# A minibinder against a DUF4286 domain-containing protein

A phenylalanine on a β-strand, set near polar and charged loops, distinguished the binding site on this DUF4286 domain-containing protein from Bacteroidota.

Target sequence: MVVYNVTISLDVSVAEDWLTWMRETHIPDVMATGHFRDSKICRVHGEEEGGVTYAIMYTAISQEDLDTYQEKHSPRLQQEHTEKFQGKFASFRTLLSVLQEFK

Starting binder sequence: NIVRRDGLVLVVRQERDGDNTFIILDASYRDARGRVSQAEISTFLNGEDPDETPRLLNNAVRAFLAQAGAPDAAEFRLTLAELGLQ

Here is the predicted structure of the unmutated complex.
């Protein structure tokens, strides 16, 4: 399994609207593509200048599922995010291989 | 532009997508043990509030460095000149 991690720093002025939209629309739409087993959104603690940072971790079923998601769904879903929040966020993505899960 | 500090290398560039301009930082961090972390950090260039783009990028780079395990990640700050915004 691969975790597709999106770290996003938002201007504080949009953070509440962004989180609402993420919870209600964007994350559900990503999950509805069928390529991810679960997802988690976390607030990243730390000192920030006028901003709030979140990490969204999507657990892809396989690398092939992630590749398919990136090819067929990600462009439209990222464009929808950009259309709403452009100029108010900075982001980066990291890929993590799941070595073991503990309960 | 290239920024180099304490194991961090940022290559700063711009890309256009339609009417939008992105500032992109190709980030690489090598820690004291030789472990390398990499990311592409991006934001839109905001002409309405010129201080917002540096603020957002600095927040994101600090988050990247913290995730990569960099000491003193919270103290990191890029200048406007380093971002190519002057």
């Amino acid at each position: 399994m691969v975790v597709y991690n999106v770290t996003i720093s938002l201007d504080v002025s949009v953070a509440e609207d962004w989180l609402t939209w993420m919870r209600e629309t964007h994350i559900p739409d990503v999950m509805a593509t069928g390529h991810f087993r679960d997802s988690k959104i976390c607030r990243v603690h730390g000192e920030e200048e006028g901003g709030v940072t979140y990490a969204i971790m999507y657990t892809a079923i396989s690398q092939e599922d992630l590749d398919t998601y990136q090819e067929k769904h990600s462009p439209r879903l990222q464009q929808e995010h950009t259309e709403k929040f452009q100029g108010k966020f900075a982001s980066f993505r990291t890929l993590l291989s799941v070595l073991q899960e503990f309960k | 532009n290239i920024v180099r500090r304490d194991g961090l290398v940022l290559v700063v560039r711009q890309e256009r997508d339609g009417d939008n301009t992105f500032i992109i930082l190709d980030a690489s961090y090598r820690d004291a043990r030789g472990r390398v972390s990499q990311a592409e950090i991006s934001t839109f260039l905001n002409g309405e509030d010129p201080d917002e783009t540096p603020r957002l990028l600095n927040n994101a780079v600090r988050a990247f460095l913290a995730q990569a395990g960099a000491p003193d990640a919270a103290e990191f700050r890029l200048t406007l000149a380093e971002l190519g915004l002057q």

All structures and effects on binding were computed from a model's assessment of the interface, not measured.

Initially, the binder's fourth strand paired with the target backbone at Ser91, and binder residues Ala39, Ile41, Phe64 and Gln67 surrounded target Phe92. The binder's first helix also met target Asp11, Glu49 and Lys88. Each design was made from, and compared with, the best design so far. Replacements were always in the binder and were carried forward only where stated.

## The periphery and the helix beside the acidic loop

Replacing Gly69 with Asp was predicted to be neutral. Neither residue at this loop position kept contact with the target.

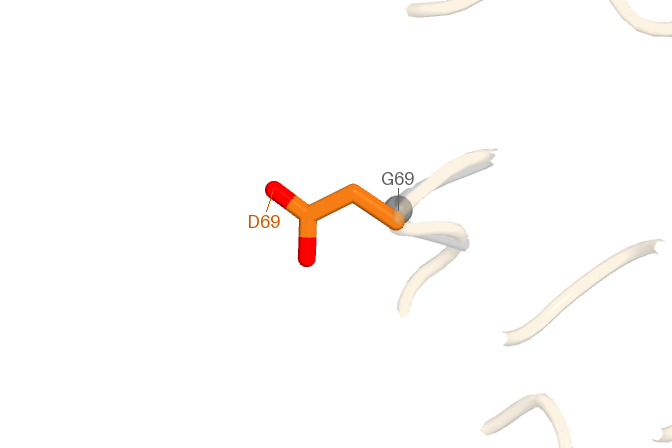
Gly69 to Asp, with the old side chain gray and the new one orange; target residues, otherwise blue, are too distant to appear. Here and below, any dashes link polar atoms that lie close in one sampled model; only those that persist from model to model count as bonds in the text.

Arg55 to Met greatly increased predicted affinity and was carried forward. The helix arginine had formed a salt bridge with target Asp11 and a hydrogen bond to the Glu49 backbone. Methionine instead lay against Asp11, Glu49 and Gly50, while binder Asn46 gained contact with target Gly87. Close packing apparently suited this acidic spot better than charge pairing.

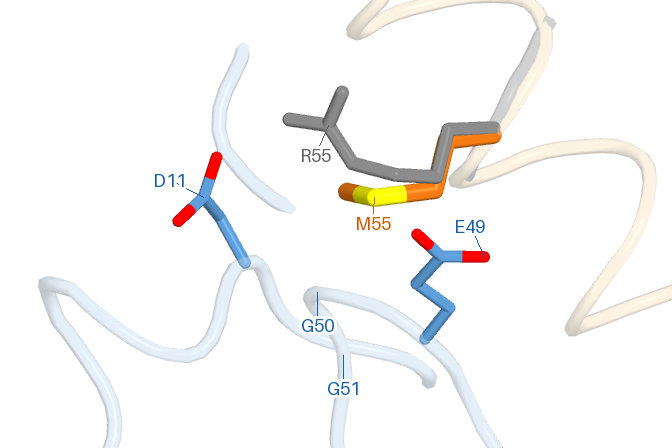
Arg55 to Met, with target Asp11, Glu49, Gly50 and Gly51.

The design carrying Asn59 to Pro ranked far lower. Contact shifted from target Glu48 to Ser9, and binder Asn46 and Glu52 lost packing contacts. Proline lacks a backbone amide hydrogen and probably distorted the helix.

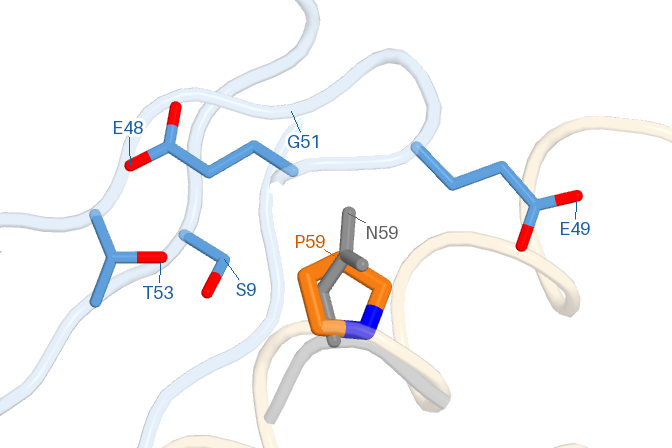
Asn59 to Pro, with target Ser9, Glu48 and Glu49.

## The helix face over target Phe92

Together, Ala63 to Leu and Gln67 to Leu were predicted to be strongly deleterious. Both original residues had touched target Phe92, and Gln67 had hydrogen-bonded to target Thr7. The variant could not be placed reliably on the target, perhaps through crowding or loss of that bond, though neither replacement was tested alone.

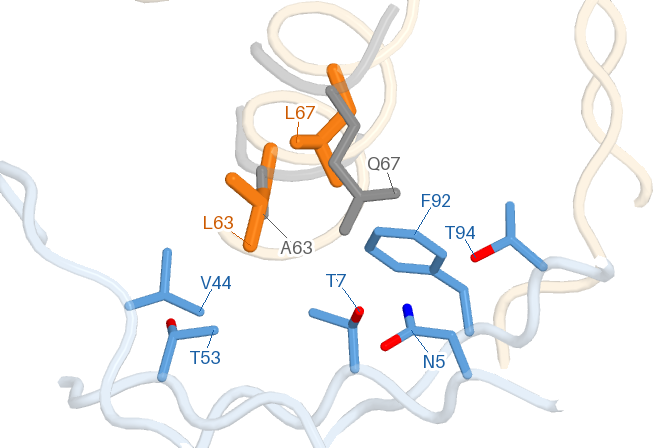
Ala63 to Leu and Gln67 to Leu, with target Asn5, Thr7, Phe92 and Thr94.

Phe64 to Asp sharply decreased predicted affinity. The binder's ring had rested against target Phe92, and without it the binding mode became uncertain. A carboxylate is costly to bury and was probably a poor partner for an aromatic surface.

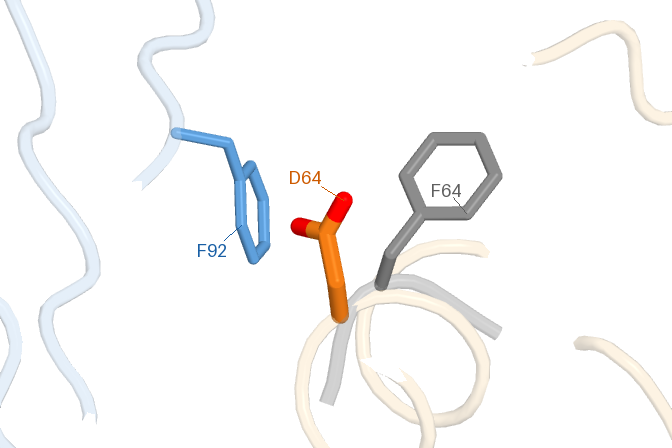
Phe64 to Asp, laid onto the earlier design's pose, with target Phe92.

Combining Ala60 to Tyr with Gln67 to Ile ranked far lower. Ala60 had lightly brushed target Ser9, Ala90 and Phe92, and no dependable complex emerged for the variant. Tyrosine may have been too large, and isoleucine could not reproduce the hydrogen bond to target Thr7; either could have been responsible.

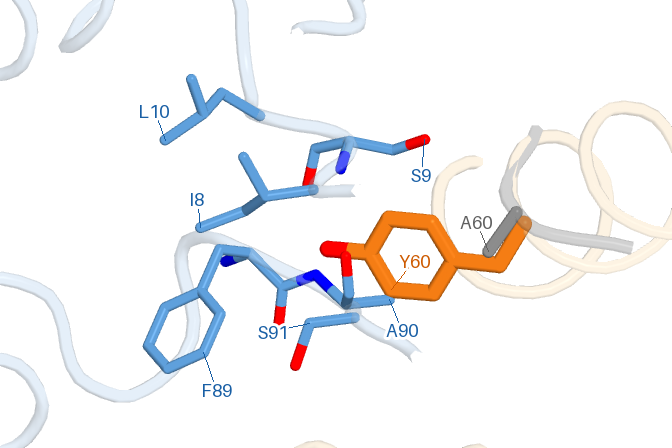
Ala60 to Tyr, laid onto the earlier design's pose, with target Ser9, Phe89 and Ala90.

## The binder's strands and an outer loop

Ala74 to Ser left the ranking about the same. This loop position lost a marginal contact with target Glu47, and binder Asn46 lost its contact with target Gly87, suggesting that neither mattered much.

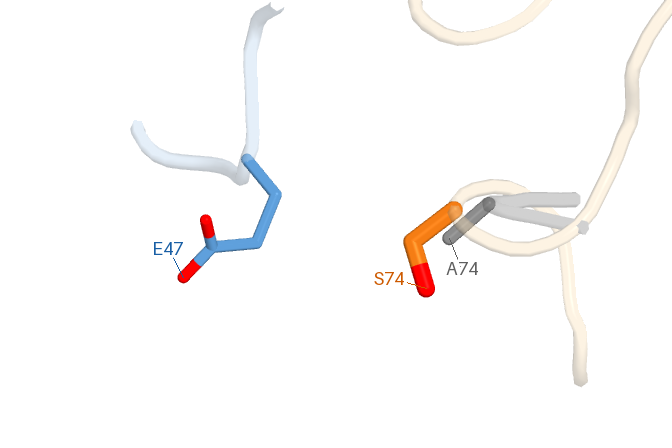
Ala74 to Ser, with target Glu47.

Ser42 to Tyr with Ala74 to Arg was predicted to be neutral. Tyrosine kept the backbone hydrogen bond to target Ser91 and added contact with Phe89, while arginine found no lasting partner. Strand pairing uses main-chain atoms, which may explain the tolerance at position 42.

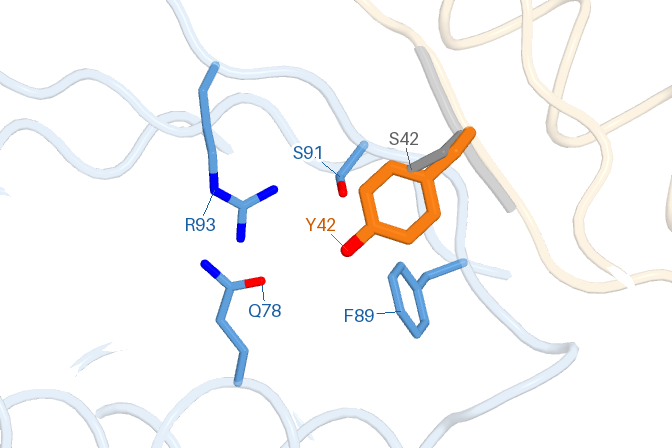
Ser42 to Tyr, with target Gln78, Phe89, Ser91 and Arg93.

Phe44 to Val was predicted to be beneficial and was retained. On the fourth strand, phenylalanine had met target Thr82 and Gln86, whereas valine met only Gln86. The contacts did not explain the gain, although the preference of β-branched residues for strands may have contributed.

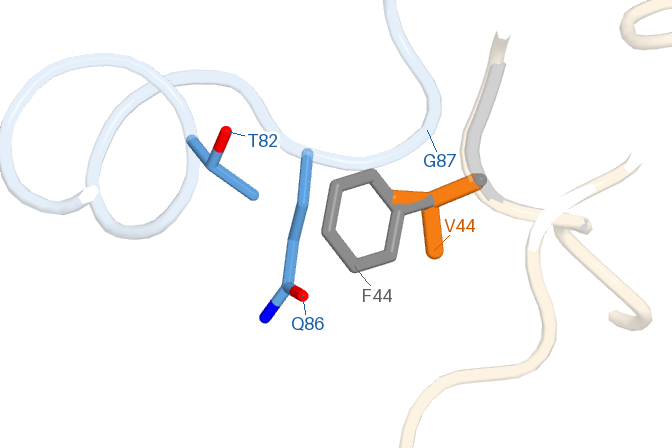
Phe44 to Val, with target Thr82, Gln86 and Gly87.

With Asn20 to Glu, predicted affinity was essentially unchanged. This third-strand position exchanged a hydrogen bond to target Gln86 for glancing contact with Thr82 and Gln86, so the bond appeared dispensable.

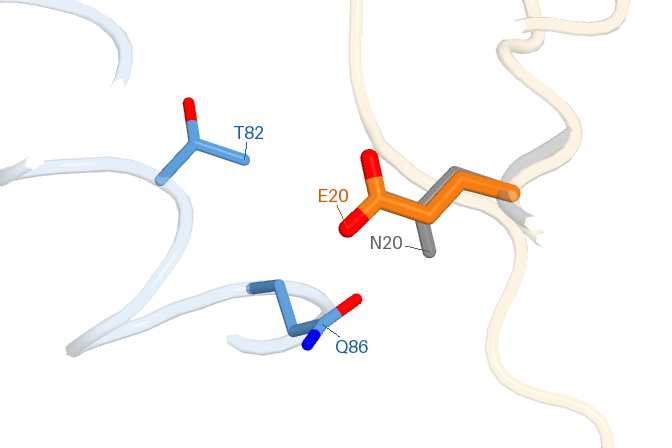
Asn20 to Glu, with target Thr82 and Gln86.

## The centre of the interface and the supporting fold

Leu56 to Trp decreased predicted affinity. The helix leucine had sat among target Leu10, Asp11, Lys88 and Phe89, and tryptophan also reached Gly87 and Ala90. Hydrogen bonds formed elsewhere, but binder Asn20 and Glu52 lost contacts with target Gln86 and Asp11, respectively. The larger ring may have shifted the binder into a poorer overall fit.

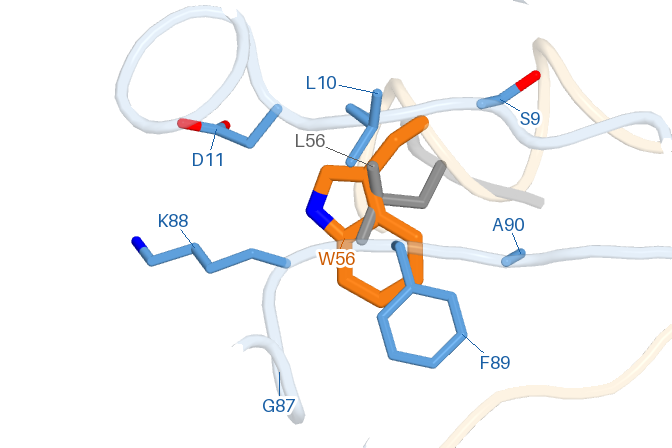
Leu56 to Trp, with target Leu10, Asp11, Gly87, Lys88, Phe89 and Ala90.

Asn46 to Gly with Ala60 to Lys was predicted to be strongly deleterious. Asn46, in a loop, had only skimmed target Gly87 and Lys88, yet the variant had no well-defined placement. As with tyrosine, a long side chain at position 60 may have collided with the target strands, though added loop flexibility could not be excluded.

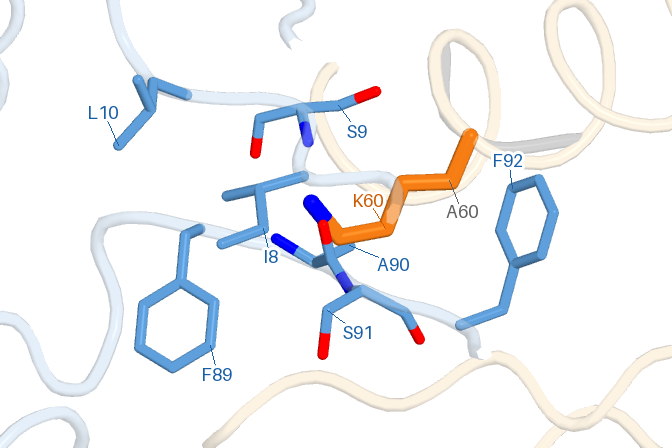
Ala60 to Lys, laid onto the earlier design's pose, with target Ser9, Ala90 and Phe92.

The Ala27 to Pro design ranked lower. Neither residue engaged the target, so the cause was presumably indirect, such as proline disturbing the binder's third strand.

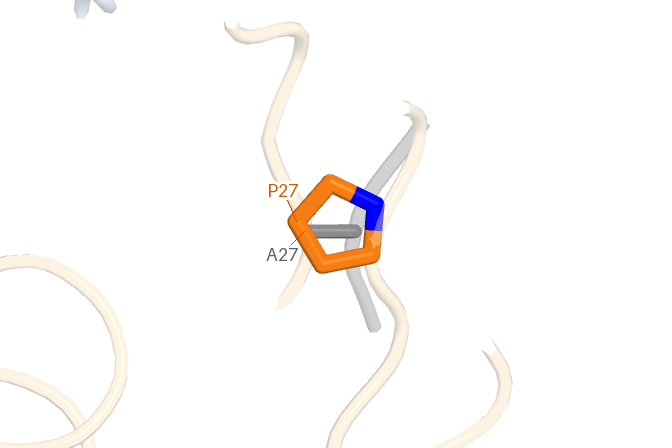
Ala27 to Pro, with no target residue near enough to draw.

Glu82 to Asp made little difference to the ranking. This loop position stayed clear of the target, and binder Glu52 lost its packing against target Lys88 at no evident cost.

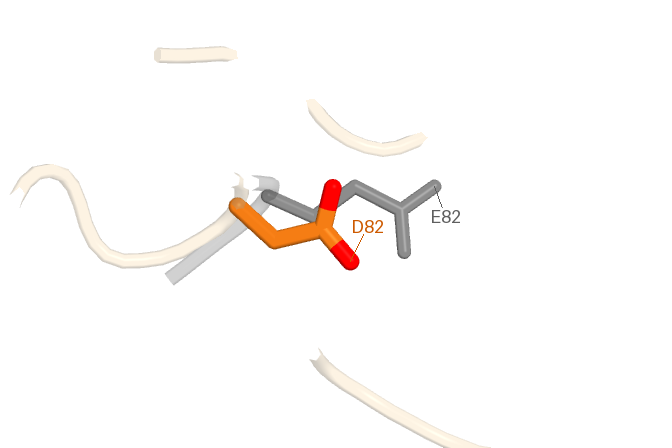
Glu82 to Asp, with no target residue near enough to draw.

## The polar rim

Predicted affinity decreased steeply with Glu52 to Phe. The helix glutamate had formed a salt bridge with target Lys88, despite lying near the like-charged Asp11. Phenylalanine touched both residues and Gly87 but offered no charge, suggesting that the salt bridge outweighed the repulsion.

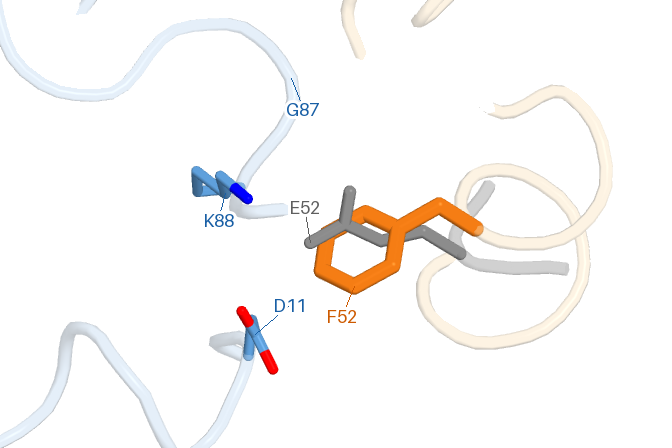
Glu52 to Phe, with target Asp11, Gly87 and Lys88.

Asn20 to Asp was predicted to be neutral. The similarly shaped aspartate preserved the hydrogen bond to target Gln86, and its charge seemed to be tolerated.

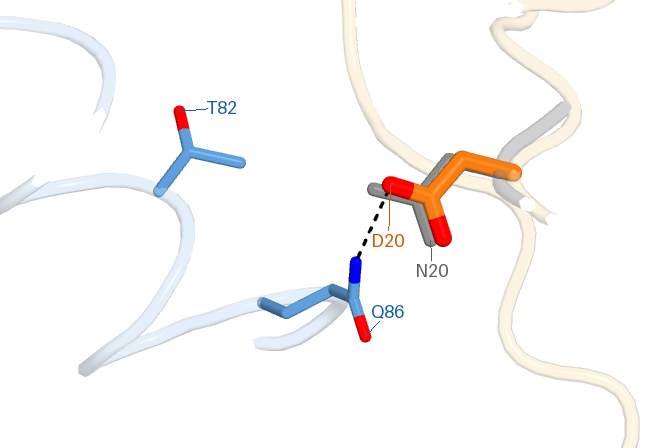
Asn20 to Asp, with target Thr82 and Gln86.

The design combining Asn20 to Leu and Asn58 to Arg ranked higher, and both replacements were kept. Leucine gave up the bond to target Gln86 and only grazed that residue and Thr82. Helix position 58, previously unengaged, gained a salt bridge with target Glu49 and a hydrogen bond to its backbone. Binder Arg62 also paired with Glu49, and binder Asn46 bonded to the backbone of target Gly87. The new charge pairs were a plausible cause, but the replacements were not separated.

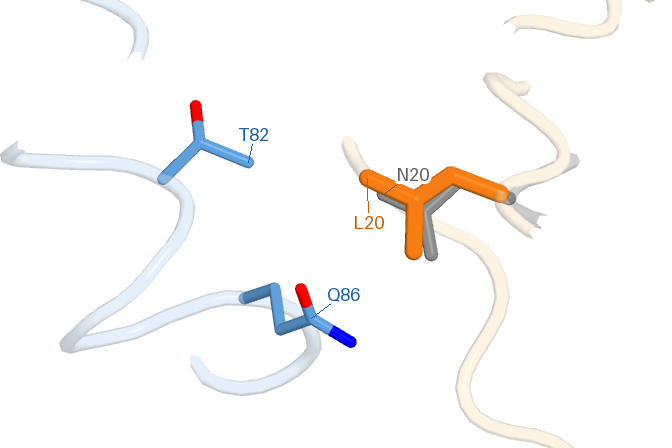
Asn20 to Leu, with target Thr82 and Gln86.

Met55 to Pro was predicted to be deleterious. Methionine's contacts with target Asp11 and Gly50 disappeared, as did the bond from binder Asn46 to target Gly87. Proline probably lacked the necessary reach and may also have strained the helix.

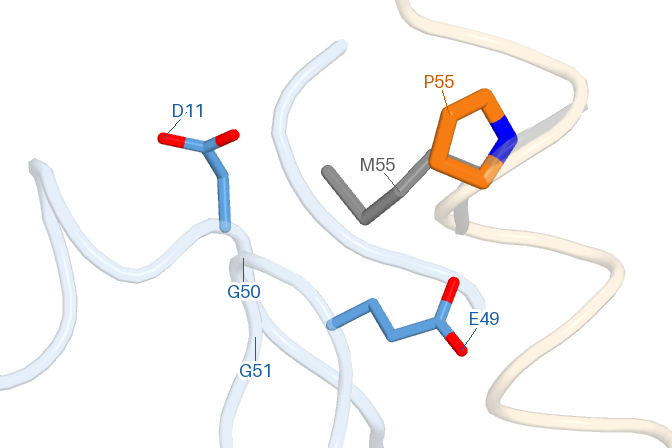
Met55 to Pro, with target Asp11, Glu49, Gly50 and Gly51.

## The interface as a whole

The best design overall combined Asn20 to Leu, Phe44 to Val, Arg55 to Met and Asn58 to Arg. It ranked far higher than the start, and its interface was predicted with confidence.

Final binder sequence: NIVRRDGLVLVVRQERDGDLTFIILDASYRDARGRVSQAEISTVLNGEDPDETPMLLRNAVRAFLAQAGAPDAAEFRLTLAELGLQ

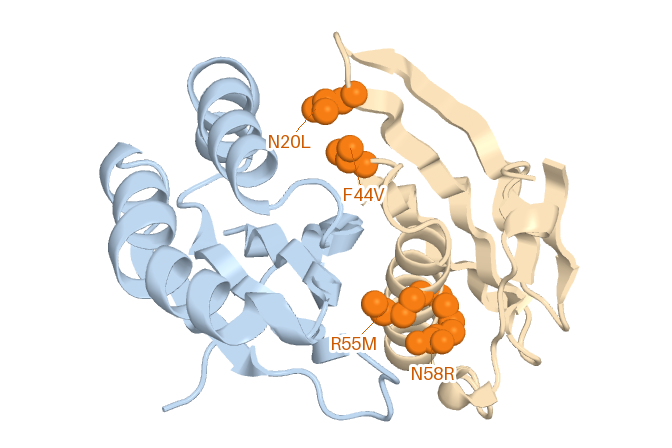
The final complex, with the target pale blue, the binder pale orange and side chains differing from the start as orange spheres.

The predictions favored a binder that paired with the target backbone through positions 42 and 43 and enclosed target Phe92 with Ala39, Ile41, Ala63 and the aromatic Phe64, beside a Gln67 bonded to target Thr7. Side-chain fit appeared to matter more than bulk: valine was preferred to phenylalanine at binder position 44, leucine to tryptophan at 56, and methionine to arginine or proline at 55. At the rim, the favored arrangement set binder Glu52 against target Lys88, and binder Arg58 and Arg62 against target Glu49.

Binder positions 20, 42, 69, 74 and 82 tolerated the replacements tried. The predictions argued against proline in the helix or third strand, aspartate at 64 and an aromatic ring in place of the charge at 52. They also disfavored enlarging Ala60 or Ala63 and making Gln67 nonpolar, although that evidence came only from paired replacements.